A tryptophan on a helix of the target, a helicase-associated domain-containing protein from Arthrobacter, marks this site, with a patch of leucines to one side and a serine-bearing loop to the other. The binder is a 94-residue minibinder. All structures and binding outcomes here are computed, and none has been measured.

Target sequence: MVDEATRTRARRADLSWKRHLEDLAAFHAHYGRTPSSIRPVNAGEERLARWWHRQLVAAGRQLLTAEQACLLDNLFSPNAMDDLAAC

Starting binder: SDWVERFREILNRLERSGDERHRAYAEVAYEAFQLAIREIDREPDPRRKVSPISSFRDMLEGVARRQERSEAAKDWRRLVSILRRAEARARRAA

A model of the two together, with the target as the first chain:
Amino acid sequence: MVDEATRTRARRADLSWKRHLEDLAAFHAHYGRTPSSIRPVNAGEERLARWWHRQLVAAGRQLLTAEQACLLDNLFSPNAMDDLAAC
Amino acid sequence: SDWVERFREILNRLERSGDERHRAYAEVAYEAFQLAIREIDREPDPRRKVSPISSFRDMLEGVARRQERSEAAKDWRRLVSILRRAEARARRAA
Repeated sequence: MVDEATRTRARRADLSWKRHLEDLAAFHAHYGRTPSSIRPVNAGEERLARWWHRQLVAAGRQLLTAEQACLLDNLFSPNAMDDLAAC
Repeated sequence: SDWVERFREILNRLERSGDERHRAYAEVAYEAFQLAIREIDREPDPRRKVSPISSFRDMLEGVARRQERSEAAKDWRRLVSILRRAEARARRAA
């Protein structure tokens, strides 16, 4: 039986993951580049760059959920808004 | 090492792509490449060189999956193949 505390932690983790993805998309839209951990303008950029790198590693290890993989597949696409909604 | 220059040449080609999605993935791959090379170069023990290569290969497999339908798909598969061979060589040296 999955208790309520477990469901709450899973929901928070999912929302946090999606917030990072939104931040990554916003960073790219604002700066016209992806975030860098080598030459970040601030600590926030460095954290975002490291987060994205970890997600790509996780993708290579097949550890992402189907929804997460779909959202990453459609990140930066020319039709991103329509494609992300279809996930 | 002998795989590094060939890897860099393919990455340079990918970075010249006009597609914004291609460029984003090429940018993160280039950054990861620089970090991996720095870790490999700093490590005197051949046995410890496997880990940075393996982690970088995992990341590139993630990118290649995201790019499998793109016109650059062949180049991404070549990069993964280069890393797999480099990883195998490092494991034999360990």

Two binder helices form the interface. On helix 2, Tyr25 and Val28 rest against that tryptophan, target Trp52. Binder Glu20, Arg21 and Ala24 meet target His28, Asp73 and Phe76, while binder Glu27 and Glu31 hydrogen-bond to the target loop running from Thr34 to Ile38. On helix 3, Met59 and Val63 cover target Leu56, and binder Asp58 and Arg66 form salt bridges with target Arg61 and Asp73, respectively. This is the initial working design, and every swap is in the binder.

Swapping in p.Tyr25Leu and p.Glu31Thr leaves the predicted hold on the target far looser. Binder Tyr25 normally lies against target Trp52 and bonds to the backbone of target Leu72, while binder Glu31 ties down the serine loop. The variant cannot be placed reliably, so there are no new contacts to read. Losing the aromatic ring, the carboxylate or both could be responsible.

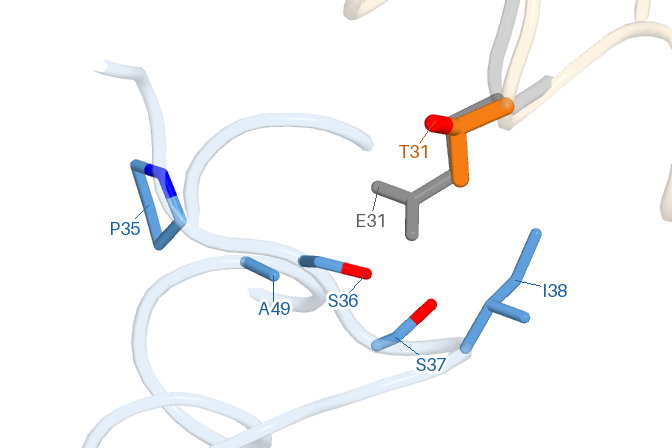
The p.Glu31Thr swap, overlaid on the earlier pose near target Ser36, Ser37 and Ile38, with the old side chain gray, the new one orange and target residues blue. These views use one predicted model apiece and draw its polar contacts as dashes; the discussion ignores those that don't recur across predictions.

The variant carrying p.Arg21Tyr and p.Val28Tyr, also built from the starting design, is predicted to be much the weaker binder. It replaces an arginine that reaches target Phe76 and the Asp73 backbone, and a compact valine seated on target Trp52 and Leu56. No dependable pose emerges. The new rings may be hard to accommodate, but I cannot separate their effects.

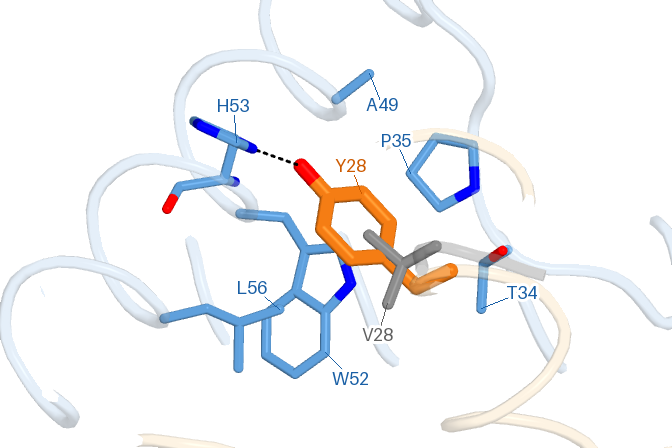
The p.Val28Tyr swap with target Trp52, His53 and Leu56.

The binder is altered by p.Met59Ala and p.Arg66Phe, and its modelled grip tightens. At binder position 66, arginine contacts target Leu72 and pairs with Asp73. Phenylalanine gives up the charge but keeps both neighbours and spreads over target Leu56, Ala59 and Ala69. At binder position 59, alanine only grazes target His53, Leu56 and Val57, which methionine covers. Elsewhere, binder Arg21 takes over the salt bridge to target Asp73, and binder Asp58 gains contact with target Val57.

My reading is that the ring suits this largely nonpolar patch, although the smaller alanine may also help the helix settle. Both swaps enter the working design.

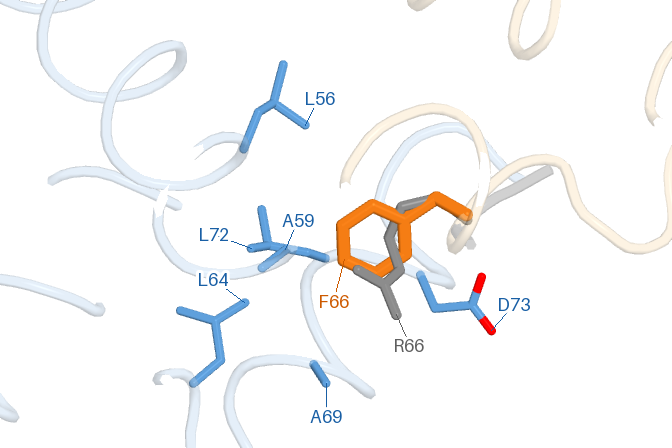
The p.Arg66Phe swap among target Leu56, Ala59, Ala69, Leu72 and Asp73.

With p.Glu31His and p.Ala32Gln, computed affinity falls below that of the new working design. The histidine stays against target Ser36 and Ile38 but lacks the glutamate's hydrogen bonds to Ser36 and Ser37. Binder Gln32 bonds to target His53, which the alanine hardly reaches. That gain apparently cannot cover the losses, which include the bond from binder Tyr25 to target Leu72 and the packing of binder Asp58 against target Arg61.

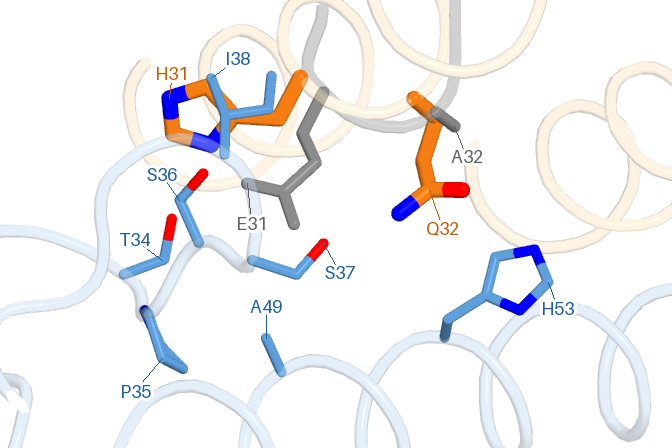
The p.Glu31His and p.Ala32Gln swaps beside target Ser36, Ser37, Ile38 and His53.

Introducing p.Ala24Gln and p.Glu27Tyr leaves the predicted hold looser than the working design's. Binder Gln24 extends beyond the alanine's contact with target Phe76 to His28, Arg33 and Thr34, bonding to the Thr34 backbone. Binder Tyr27, however, only brushes that loop, where glutamate bonds to both the side chain and backbone of target Thr34. Binder Glu20 also stops packing against target His28, and binder Tyr25 loses its backbone bond. The missing glutamate is a plausible cause, though it is not isolated.

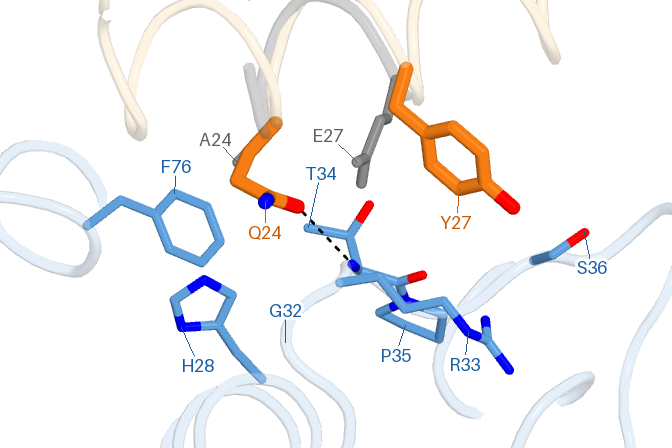
The p.Ala24Gln and p.Glu27Tyr swaps with target His28, Arg33, Thr34 and Phe76.

Built from the working design, the p.Glu20Thr and p.Phe66Pro variant is expected to bind far more weakly. It has no trustworthy pose. The swaps remove the glutamate that bonds to target His28 and the ring covering the leucine patch. Proline also lacks the backbone amide hydrogen that a helix uses, so I suspect it disturbs binder helix 3 as well.

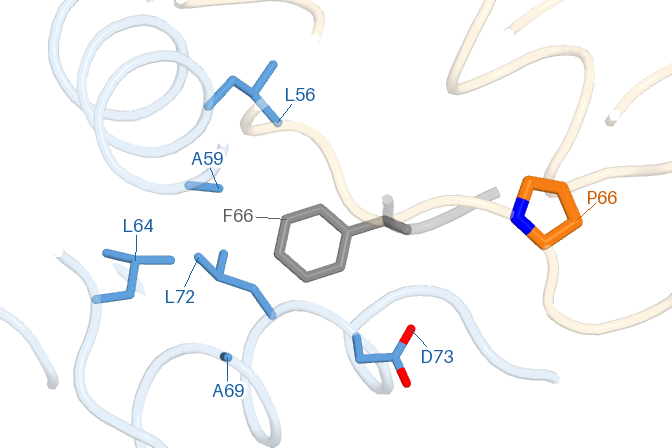
The p.Phe66Pro swap, overlaid on the earlier pose, with target Leu56, Ala69 and Leu72.

When the binder takes p.Glu31Leu and p.Val63Arg, its modelled grip loosens sharply. Leucine cannot reproduce the glutamate's hydrogen bonds to target Ser36 and Ser37, and arginine puts a long, charged chain where valine meets target Leu56. Either mismatch could explain the result, but without a reliable placement this is chemical inference alone.

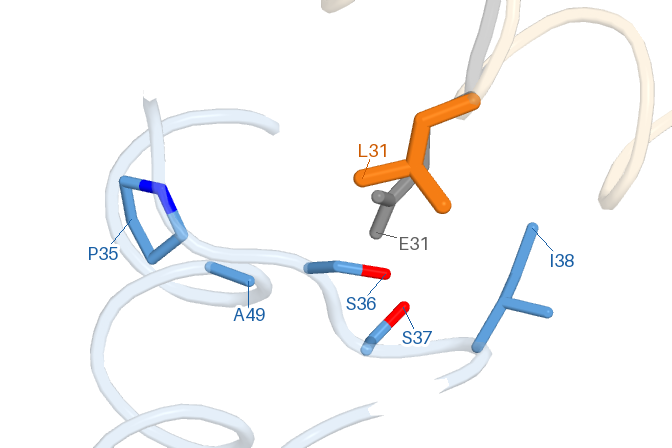
The p.Glu31Leu swap, overlaid on the earlier pose, beside target Ser36, Ser37 and Ile38.

With p.Ala24Leu and p.Glu31Gln, predicted affinity stays about level, and the working design is unchanged. Binder Leu24 keeps the alanine's contact with target Phe76 and adds His28, Arg33 and Thr34. Binder Gln31 gives up the serine side chains but bonds to the backbone of target Pro35 and Ser37, so a neutral amide can engage this loop. Binder Glu20 and Arg21 lose some packing, perhaps offsetting the gains. The bond from binder Tyr25 to target Leu72 goes too, suggesting that it is dispensable.

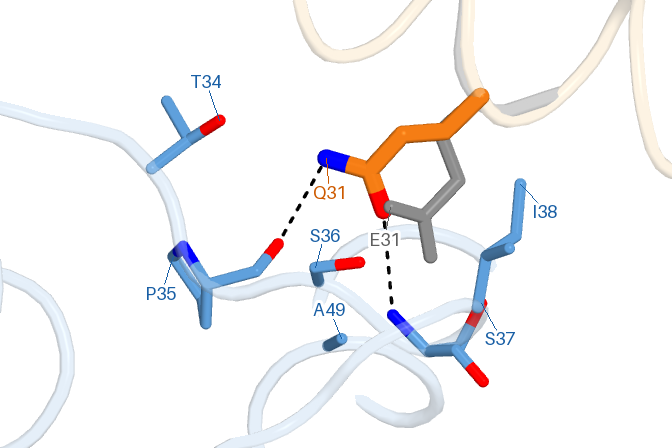
The p.Glu31Gln swap with target Pro35, Ser36, Ser37 and Ile38.

The pair p.Arg21Leu and p.Glu61Pro leaves the computed hold much looser. Binder Arg21 normally grips target Asp73 by both charge and backbone and leans on Phe76, whereas binder Glu61 merely skims target Gly60. The variant docks differently, with the leucine against target Leu56 and the proline just reaching that same residue. Losing the Asp73 anchor, putting proline into helix 3, or both may drive the rearrangement.

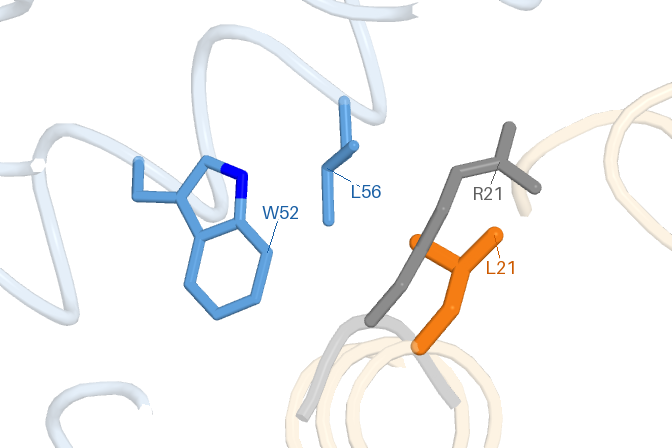
The p.Arg21Leu swap near target Trp52 and Leu56, with the old binder overlaid on the new pose.

The p.Arg21Asp and p.Phe66Asn variant of the working design is predicted to be by far the weaker binder of the two. No convincing arrangement on the target appears. Aspartate would present a negative charge to target Asp73 where arginine offers a positive one, and the small, polar asparagine would cover target Leu56 and Leu72 poorly compared with phenylalanine. Both are reasonable suspects.

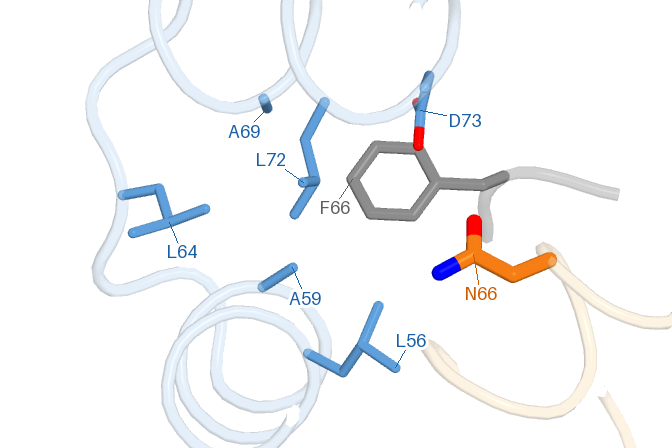
The p.Phe66Asn swap among target Leu56, Ala59, Leu72 and Asp73.

Altering the binder by p.Ala24Tyr and p.Val28Leu greatly loosens its predicted grip. Locally the swaps look harmless: the tyrosine keeps target Phe76 and bonds to His28, and the leucine meets target Trp52 and Leu56 as valine does. The cost seems to fall on their neighbours. Binder Tyr25 loses its packing against target Trp52 along with its backbone bond, and binder Glu20 no longer lies against target His28. The added bulk may keep helix 2 from seating properly.

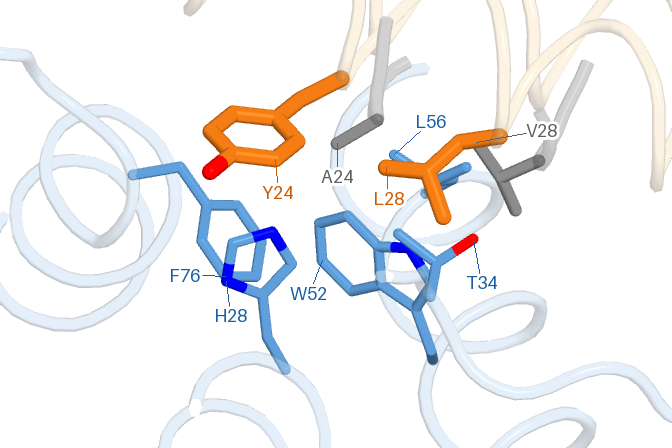
The p.Ala24Tyr and p.Val28Leu swaps with target His28, Trp52, Leu56 and Phe76.

For p.Val28Phe with p.Arg65Leu, modelled affinity is roughly retained, and neither swap is kept. The phenylalanine preserves the valine's contacts with target Trp52 and Leu56 and adds His53, so size alone at binder position 28 cannot explain the earlier setbacks. Binder Leu65 scarcely reaches target Ala59, whose backbone the arginine bonds to. Binder Glu31 gains a bond to the target Ile38 backbone, while binder Tyr25 loses its bond to target Leu72 but stays on the tryptophan.

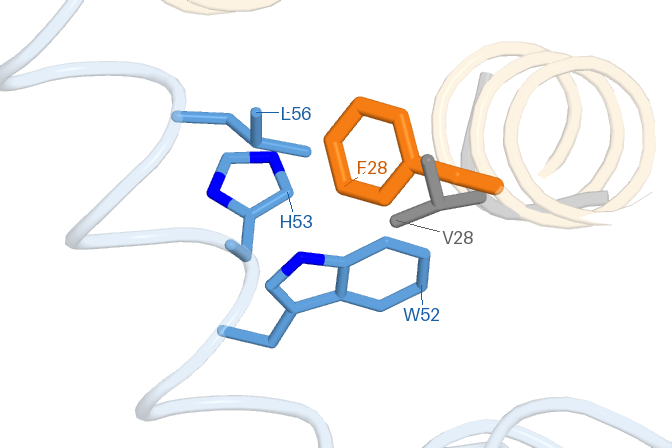
The p.Val28Phe swap beside target Trp52, His53 and Leu56.

Making p.Glu61Gln and p.Val63Ala leaves the expected hold about as it is, so the working design stands. Glutamine, like glutamate, makes only glancing contact with target Gly60, and alanine gives up most of the valine's contact with target Leu56. That valine probably contributes little, perhaps because binder Val28 and Phe66 also cover the same leucine.

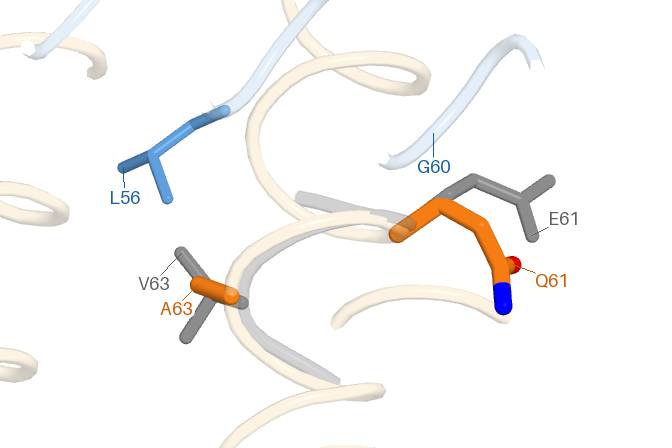
The p.Val63Ala and p.Glu61Gln swaps with target Leu56 and Gly60.

The variant built with p.Arg21Lys and p.Glu31Asp is predicted to be a stronger binder than the working design. Lysine reproduces the arginine's contacts with target Asp73 and Phe76. Aspartate, a methylene shorter than glutamate, keeps the hydrogen bonds to target Ser36 and Ser37 and adds bonds to His53 and the Ile38 backbone. Binder Arg38 now comes close to target Arg50, a like-charge pairing that does not cancel the gain.

The shorter carboxylate appears to fit more snugly between the target's loop and helix, though the lysine may share the credit. Both swaps are carried forward.

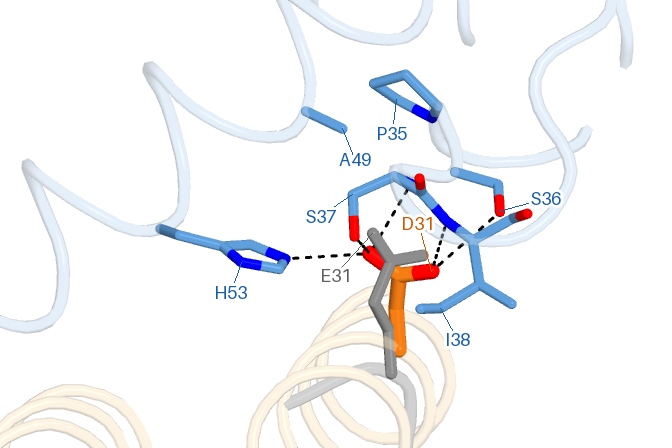
The p.Glu31Asp swap among target Ser36, Ser37, Ile38 and His53.

The updated binder is altered by p.Glu20Met and p.Leu35Arg, and its computed grip is essentially unchanged. Methionine trades the glutamate's hydrogen bond to target His28 for packing across His28 and Phe76. Where leucine rests on target Ile38 and Arg50, arginine keeps Ile38 and bonds to Ser37 and His53, but brings its charge near Arg50. Binder Asp31 meanwhile loses target His53. These exchanges seem to balance, and neither swap is adopted.

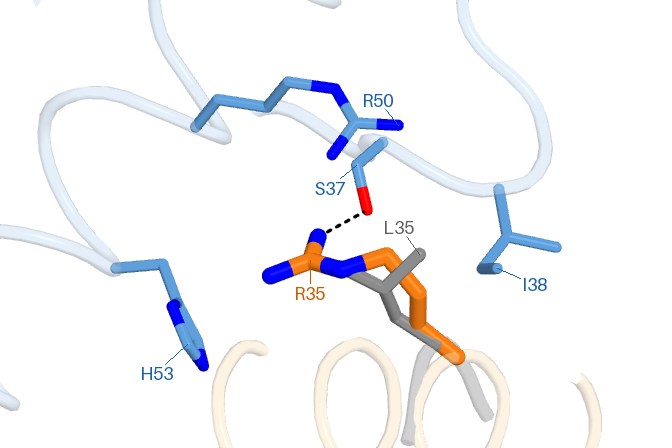
The p.Leu35Arg swap with target Ser37, Ile38, Arg50 and His53.

With p.Tyr25Arg and p.Glu27Tyr, predicted affinity drops far below the working design's. Binder Arg25 finds no lasting partner in place of target Trp52 and Leu72, and binder Tyr27 only grazes target Thr34, losing the glutamate's bonds. The pose shifts, taking binder Lys21 off target Phe76 and costing binder Asp31 part of its loop contact. The earlier variant with Tyr27 suffers less, which points toward the loss of binder Tyr25, although the background and partner swap differ.

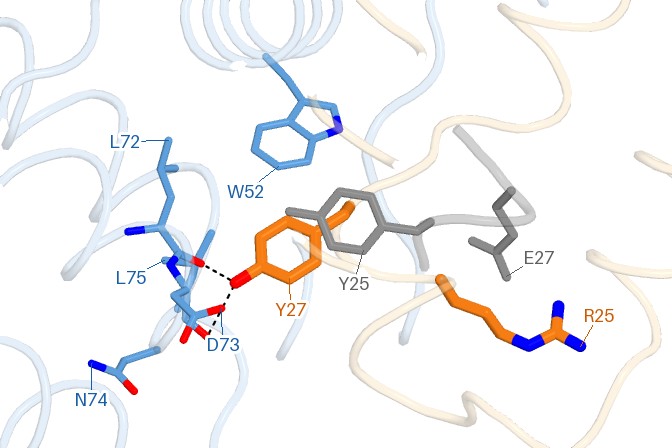
The p.Glu27Tyr and p.Tyr25Arg swaps with target Trp52, Leu72 and Asp73, the old binder overlaid on the new pose.

Together, p.Ser51Gln and p.Asp58Ala leave the modelled hold much the same, and neither is retained. Binder position 51 has no persistent target contact with either side chain. Binder Ala58 still lies against target Val57 and Arg61 but cannot form the aspartate's salt bridge, which suggests that this charge pair adds little.

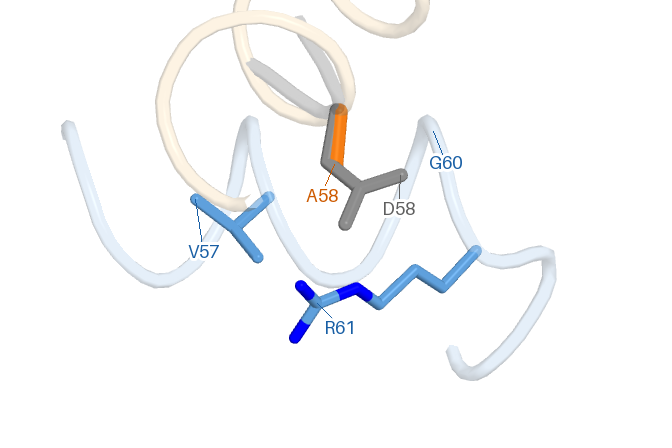
The p.Asp58Ala swap beside target Val57, Gly60 and Arg61.

The p.Val28Phe and p.Pro52Leu variant is predicted to be neither clearly stronger nor weaker than the working design, which stays in place. Binder position 52 makes no stable target contact before or after. Phenylalanine again adds target His53 to the valine's contacts, but binder Asp31 loses that histidine, as though the two compete for it. Binder Tyr25 gains contact with target Leu56 and sheds its bond to Leu72.

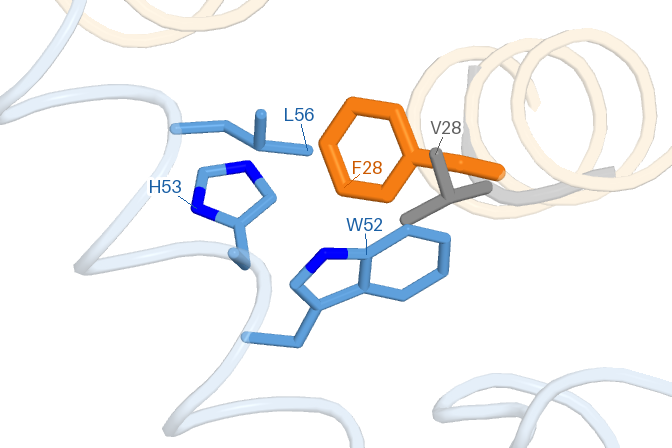
The p.Val28Phe swap with target Trp52, His53 and Leu56.

The best design overall carries p.Arg21Lys, p.Glu31Asp, p.Met59Ala and p.Arg66Phe. It is predicted to bind far better than the starting design, and its interface is modelled with confidence.

Final binder: SDWVERFREILNRLERSGDEKHRAYAEVAYDAFQLAIREIDREPDPRRKVSPISSFRDALEGVARFQERSEAAKDWRRLVSILRRAEARARRAA

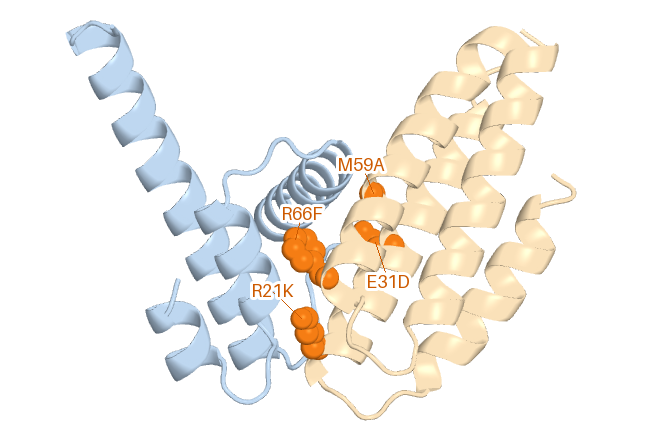
The whole final complex, with the target pale blue, the binder pale orange and the side chains that differ from the start as orange spheres.

Because the swaps come in pairs, what this target wants at any one position remains an inference. The predictions favor a nonpolar centre, with an aromatic ring at binder position 25 against target Trp52, valine or phenylalanine at binder position 28, and binder Phe66 across target Leu56 and Leu72, accompanied by alanine at binder position 59. The packing of binder Tyr25 appears to matter more than its hydrogen bond.

Around that centre they favor polar anchors: lysine or arginine at binder position 21 for target Asp73, glutamate at binder position 27 for target Thr34, and a hydrogen-bond acceptor at binder position 31 for the serine loop. Aspartate fills that last role in the best design, with glutamate and glutamine also workable. Binder Val63 and the salt bridge from binder Asp58 look expendable, and binder positions 20, 35 and 65 allow some change.

The predictions disfavor proline at binder positions 61 and 66, losing the positive charge at 21, side chains at 31 that fail to bond to the loop, and combinations of bulk at 24 and 28 that pull Tyr25 off the target's tryptophan. A new contact is unlikely to improve predicted binding if it displaces one that a neighbour already makes.